# Mutating a nanobody against an LpdD-like protein

The target was an LpdD-like chaperone-like domain-containing protein from Ligilactobacillus, possibly a single domain of it. Every structure and outcome here was computed, with no binding measurements behind them.

Target sequence: MEQREFSVTLADYTITLTALQLGRDLFVSITGGDVPHIGTLTSYAKEGVLSLQQFPSHSGRVHKDNVLAERVLTTIKPYLQGNCVLTAGVHVDGITKEQIQASFTMVDQLAEKLAQWLKTEQIMTPLPQYKKS

Starting nanobody: QVQLVETGGGLVQAGGSLRLSCAASGNTSGIIEMGWYRQAPGKQRELVAAITKYGFIKYADSVQGRFTISRDNAKNAVYLQMNSLTPEDTAVYFCNADVLDLDSPDFFVDYWGQGTQVTVSS

Residues are numbered sequentially along each chain, not by an antibody scheme.

The starting nanobody sat on the target through two loops. In CDR2, its Thr52, Tyr54 and Phe56 gathered around target Glu70, while its Ile57 paired with the target backbone. In CDR3, its Leu100, Leu102 and Phe107 covered a helix bearing target Ile100 and Phe104, and its Asp98 and Asp103 formed salt bridges with target Lys64 and Lys97. Each trial mutated the best design so far, the incumbent, and was compared with it.

## Trial 1

The binder received tryptophan in place of Tyr54, proline in place of Phe56 and glutamate in place of Phe107. The first two original rings had together touched target Thr42, Leu50, Glu70, Leu73 and Thr74, and the third target Lys97 and Ile100.

Taken together, the mutations were predicted to weaken binding greatly, and the incumbent stayed. No reliable pose emerged. Removing two packing phenylalanines was a plausible cause, but no single mutation could be blamed.

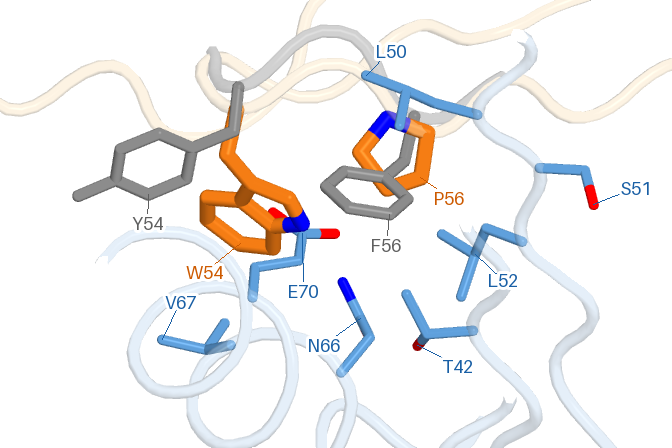
Tryptophan in place of Tyr54 and proline in place of Phe56, overlaid on the earlier pose near target Leu50 and Glu70, with old side chains gray, new ones orange and target residues blue. Each close-up shows one of several predicted models, with close polar atoms joined by dashes; only those that persist from model to model count as bonds in the text.

## Trial 2

Histidine went in place of binder Tyr54, which had rested against target Glu70 and Thr74.

The computed result was tighter binding, and this variant became the incumbent. His54 still packed against target Glu70 and now hydrogen-bonded to it. The smaller ring probably placed a donor where the carboxylate could reach it.

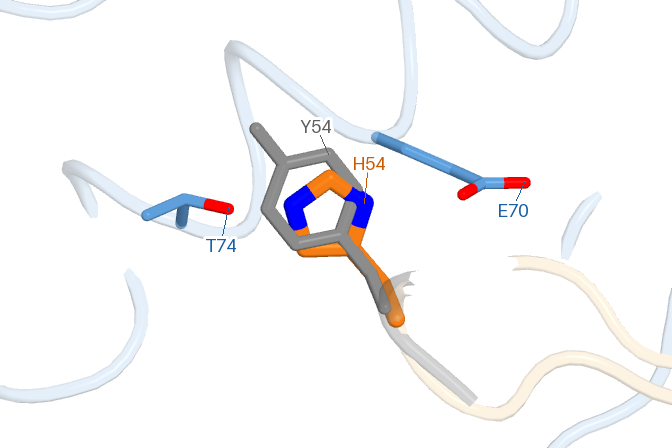
Histidine in place of Tyr54, beside target Glu70 and Thr74.

## Trial 3

Consider arginine in place of binder Lys58, which had touched target Leu52 and hydrogen-bonded to target Gln54.

It left predicted binding about the same and was not kept. Arginine reproduced those contacts, suggesting that either long, positive side chain could serve.

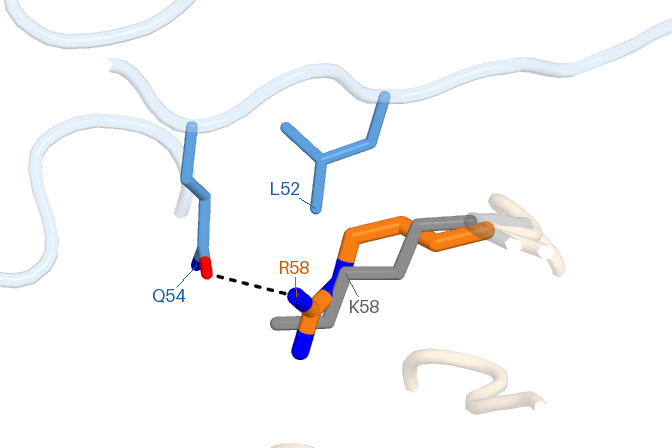
Arginine in place of Lys58, with target Leu52 and Gln54.

## Trial 4

Lysine went in place of binder Ile57, whose backbone had hydrogen-bonded to the backbones of target Leu50 and Leu52.

The modelled affinity roughly equalled that of the incumbent, which stayed. Both bonds survived, probably because main-chain pairing asked little of the side chain.

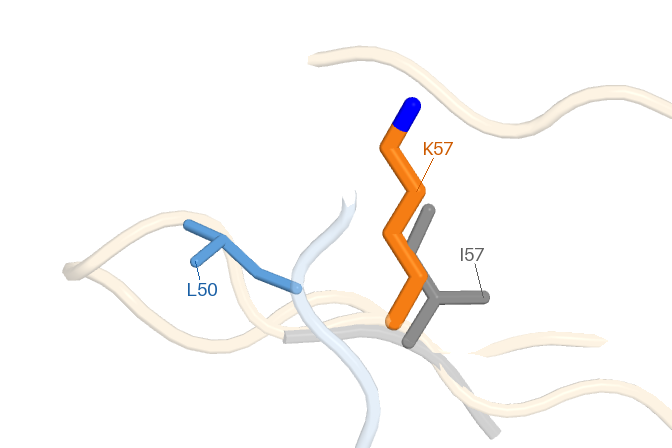
Lysine in place of Ile57, near target Leu50.

## Trial 5

The same backbone-pairing position of the binder received threonine in place of Ile57.

Taken alone, this mutation was expected to leave binding about as tight, and it was dropped. Threonine kept the pairing and added a hydrogen bond to the backbone of target Leu50, while binder Phe107 lost contact with target Thr96. An extra hydrogen bond did not guarantee a gain.

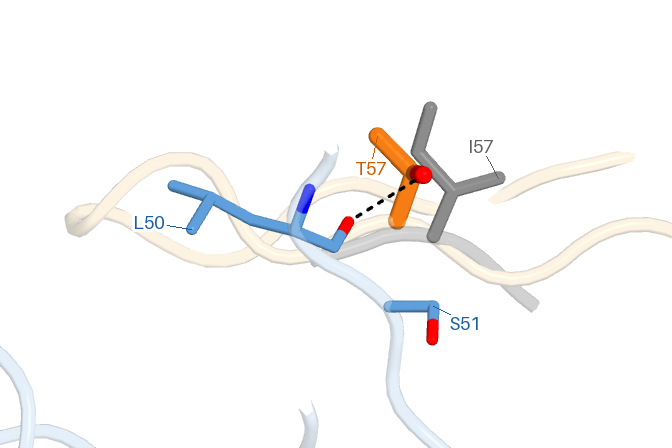
Threonine in place of Ile57, near target Leu50 and Ser51.

## Trial 6

Proline went in place of binder Leu102, which had nestled against target Lys97, Ile100 and Gln101.

Computation gave much weaker binding, so the incumbent stood. Proline reached only target Lys97, and binder Phe107 lost touch with target Thr96. The short ring apparently could not span the helix face as leucine had, and it may also have constrained the loop.

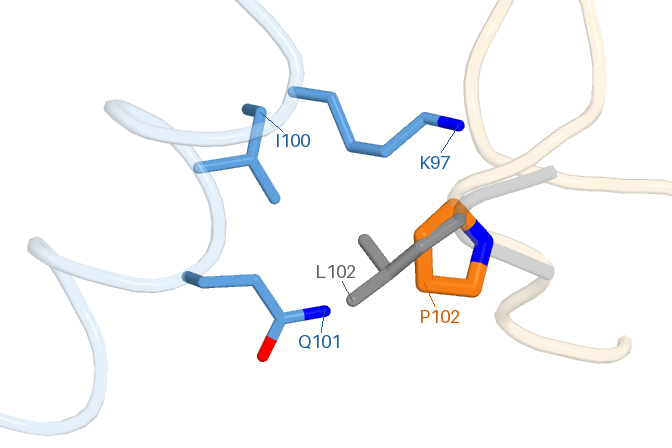
Proline in place of Leu102, with target Lys97, Ile100 and Gln101.

## Trial 7

Take next phenylalanine in place of binder His54, threonine in place of Leu100 and tyrosine in place of Leu102. The histidine had bonded to target Glu70, and the leucines had covered target Phe104, Lys97, Ile100 and Gln101.

The combination hurt predicted binding and was discarded. In a shifted pose, binder Phe54 moved to target Arg71 and Thr74, binder Thr100 had no stable partner, and binder Tyr102 kept leucine's contacts. Binder Thr52 let go of target Glu70, while binder Glu33 and Lys53 approached the like charges of target Glu70 and Arg71. Lost hydrogen bonds and lost hydrophobic packing could both have contributed.

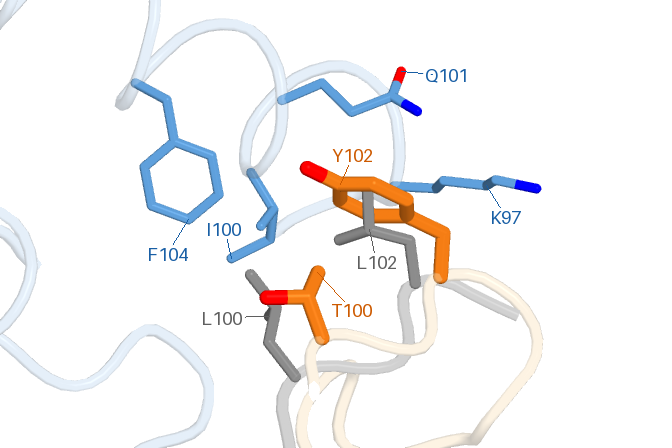
Tyrosine in place of Leu102 and threonine in place of Leu100, with target Lys97, Ile100, Gln101 and Phe104.

## Trial 8

The binder received isoleucine in place of Thr28, phenylalanine in place of Leu100 and proline in place of Leu102. The threonine had made no lasting contact, while the leucines had lain along the target helix from Lys97 to Phe104.

The predicted affinity trailed that of the incumbent, which remained. Binder Ile28 found no partner, the phenylalanine touched target Ile100 and Phe104, and the proline again met only target Lys97. The loss was smaller than with proline alone, perhaps because phenylalanine covered target Ile100, although that mutation was never isolated.

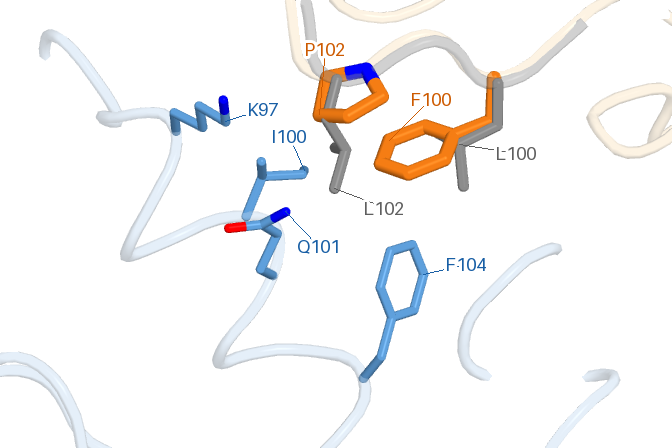
Proline in place of Leu102 and phenylalanine in place of Leu100, with target Lys97, Ile100, Gln101 and Phe104.

## Trial 9

Histidine went in place of binder Leu102, the neighbour of target Lys97, Ile100 and Gln101.

On its own, this mutation was predicted to loosen binding greatly, and it was rejected. The complex could not be modelled with confidence, so no contacts explained the result. A polar ring may have been a poor match for the hydrocarbon surface that leucine had covered.

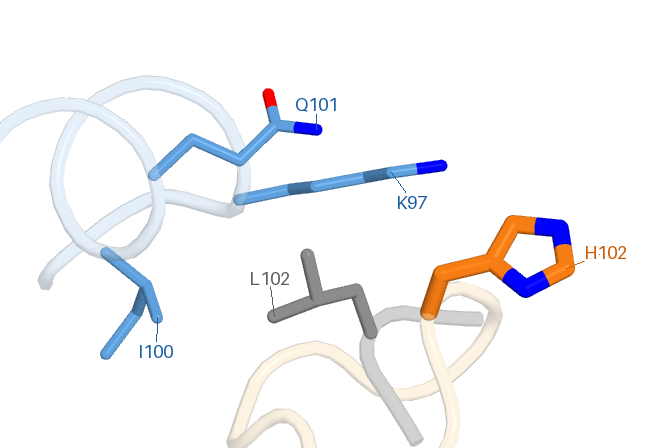
Histidine in place of Leu102, overlaid on the earlier pose with target Lys97, Ile100 and Gln101.

## Trial 10

In CDR1, tyrosine went in place of binder Ile32, which had only grazed target Val67.

Binding was computed to be tighter, making this the new incumbent. The tyrosine packed against target Val67 and Glu70 and hydrogen-bonded to the latter, while binder His54 gave up its own bond to that glutamate. Elsewhere, binder Asp106 gained a salt bridge with target Arg61, and binder Phe107 left target Thr96 and Lys97. Tyrosine's length and hydroxyl likely turned an underused position into a productive one.

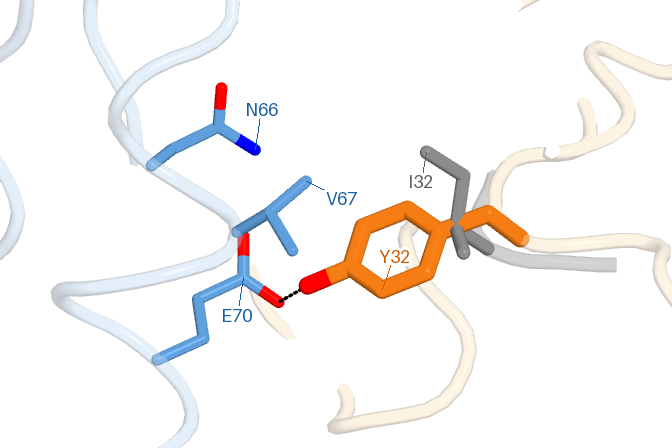
Tyrosine in place of Ile32, with target Asn66, Val67 and Glu70.

## Trial 11

Now consider tyrosine in place of binder Asp98, which had formed a salt bridge with target Lys64.

It badly hurt predicted binding, and the incumbent held. No trustworthy pose was available to show why. Losing the charge pair or adding bulk may have been costly in this arrangement of the complex.

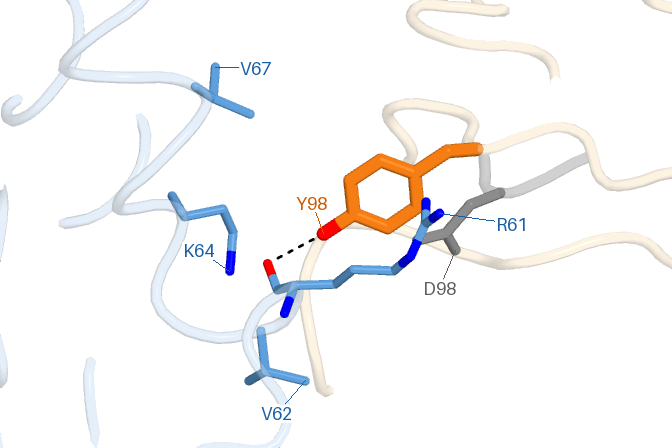
Tyrosine in place of Asp98, with target Arg61, Val62, Lys64 and Val67.

## Trial 12

The binder received arginine in place of Phe56, tyrosine in place of Ile57 and glutamine in place of Asp103. The originals had, respectively, packed around target Leu50 and Leu73, paired with the target backbone, and bridged to target Lys97.

The expected affinity fell far below the incumbent's, so none was kept. With the pose uncertain, the cause was unresolved, though a charge among leucines and a lost salt bridge were both plausible.

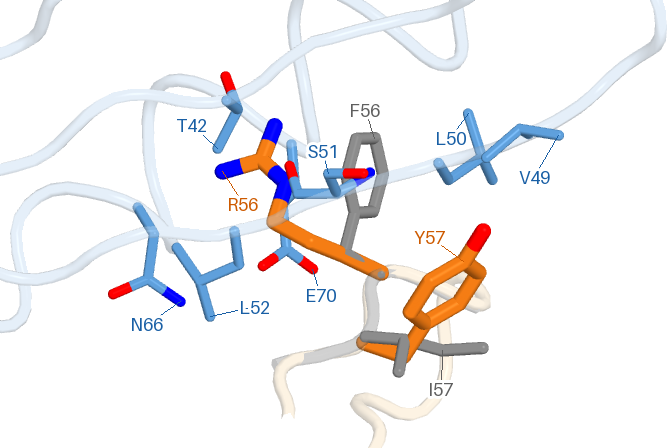
Arginine in place of Phe56 and tyrosine in place of Ile57, overlaid on the earlier pose near target Leu50, Leu52 and Glu70.

## Trial 13

Tyrosine went in place of binder Phe107, which had leaned on target Ile95 and Ile100.

Taken alone, the variant was predicted to bind about as tightly as the incumbent, which stayed. The ring still met target Ile100 but traded packing on target Ile95 for a hydrogen bond to its backbone, apparently an even exchange.

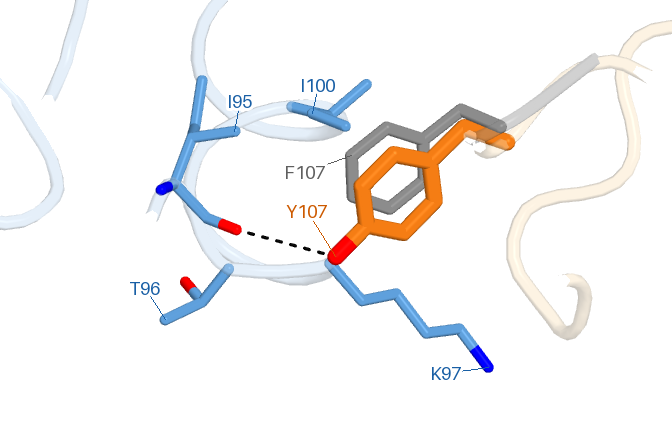
Tyrosine in place of Phe107, with target Ile95, Thr96, Lys97 and Ile100.

## Trial 14

The binder received serine in place of Thr52, arginine in place of Lys58 and tyrosine in place of Asp98. The originals had made polar contacts with target Glu70, Gln54 and Lys64, respectively.

Computation gave tighter binding, and all three were carried forward. The pose shifted, leaving the serine just brushing target Glu70, the arginine lying on target Leu50 and Leu52, and the tyrosine skimming target His63 and Lys64. Binder Phe56 exchanged target Thr42 for Tyr44, binder Ile57 lost its backbone bond to target Leu52, and the like-charge pairs of trial 7 returned.

These contacts did not readily explain the gain. Separately, the arginine had been neutral and the tyrosine very damaging, and the serine was never tried alone. The combination may have favored a seating that no longer needed the bridge to target Lys64.

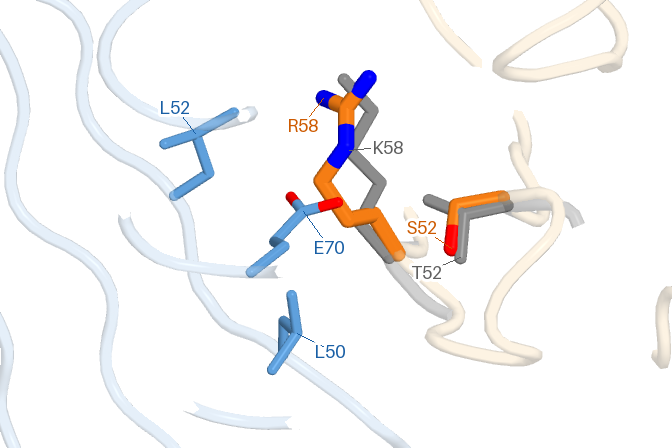
Arginine in place of Lys58 and serine in place of Thr52, with the old binder overlaid on the new pose near target Leu50, Leu52 and Glu70.

## Trial 15

Turn to tyrosine in place of binder Phe56, glutamine in place of Tyr59 and tyrosine in place of Phe108. The first original had sat among target Tyr44, Gly48, Leu50, Glu70, Leu73, Thr74 and Lys77. The second had grazed target Val49, and the third had covered target Lys64 and Val67.

The set hurt predicted binding and was dropped. Binder Tyr56 hydrogen-bonded to target Thr74 but lost target Gly48 and Lys77. Binder Gln59 made no steady contact, and binder Tyr108 kept only target Val67. Lost packing may have outweighed the new bonds.

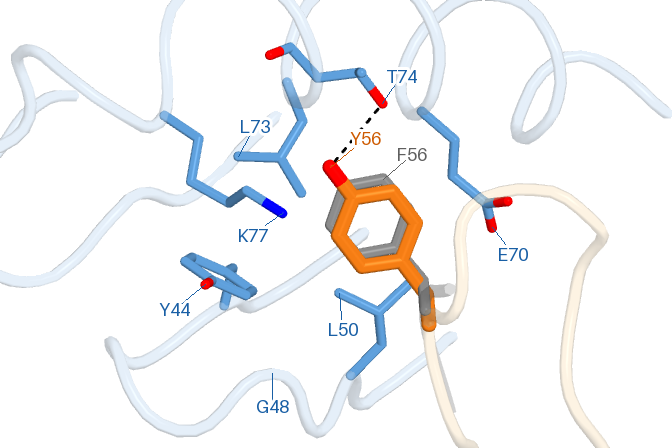
Tyrosine in place of Phe56, with target Tyr44, Leu50, Leu73, Thr74 and Lys77.

## The resulting design

The best design came from trial 14 and was predicted to bind far better than the start, with a confidently modelled interface. It carried Tyr32, Ser52, His54, Arg58 and Tyr98.

Final sequence: QVQLVETGGGLVQAGGSLRLSCAASGNTSGIYEMGWYRQAPGKQRELVAAISKHGFIRYADSVQGRFTISRDNAKNAVYLQMNSLTPEDTAVYFCNAYVLDLDSPDFFVDYWGQGTQVTVSS

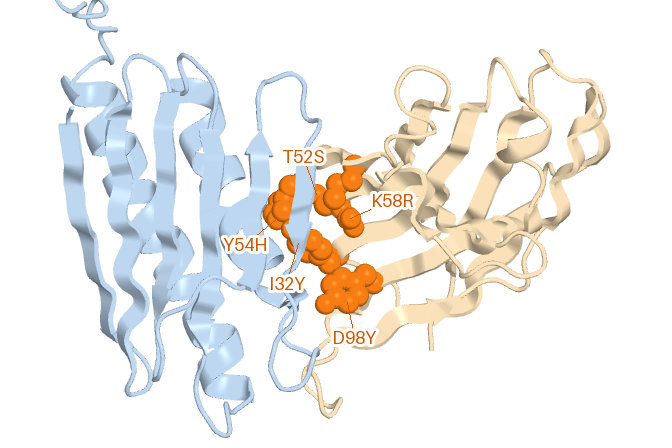
The whole final complex, with the target pale blue, the binder pale orange and side chains that differ from the start as orange spheres.

## What this target wants

In the binder's CDR2, the predictions favored phenylalanine at 56, between target Tyr44, Leu50 and Leu73, although its replacements were only tested in combinations. Binder position 57 worked through its backbone and tolerated varied side chains, while 58 suited lysine or arginine. Target Glu70 appeared to reward a ring with a hydrogen-bond donor, first binder His54 and then Tyr32.

In CDR3, the predictions favored hydrophobic cover for the target helix around Ile100 and Phe104, with leucine at binder positions 100 and 102 and an aromatic ring at 107. The best design also retained binder Asp103 against target Lys97 and binder Phe108 against target Lys64 and Val67.

The predictions argued against proline or histidine at binder position 102, against tyrosine at 98 as a lone mutation and, less certainly, against trading broad packing for charges or extra hydrogen bonds.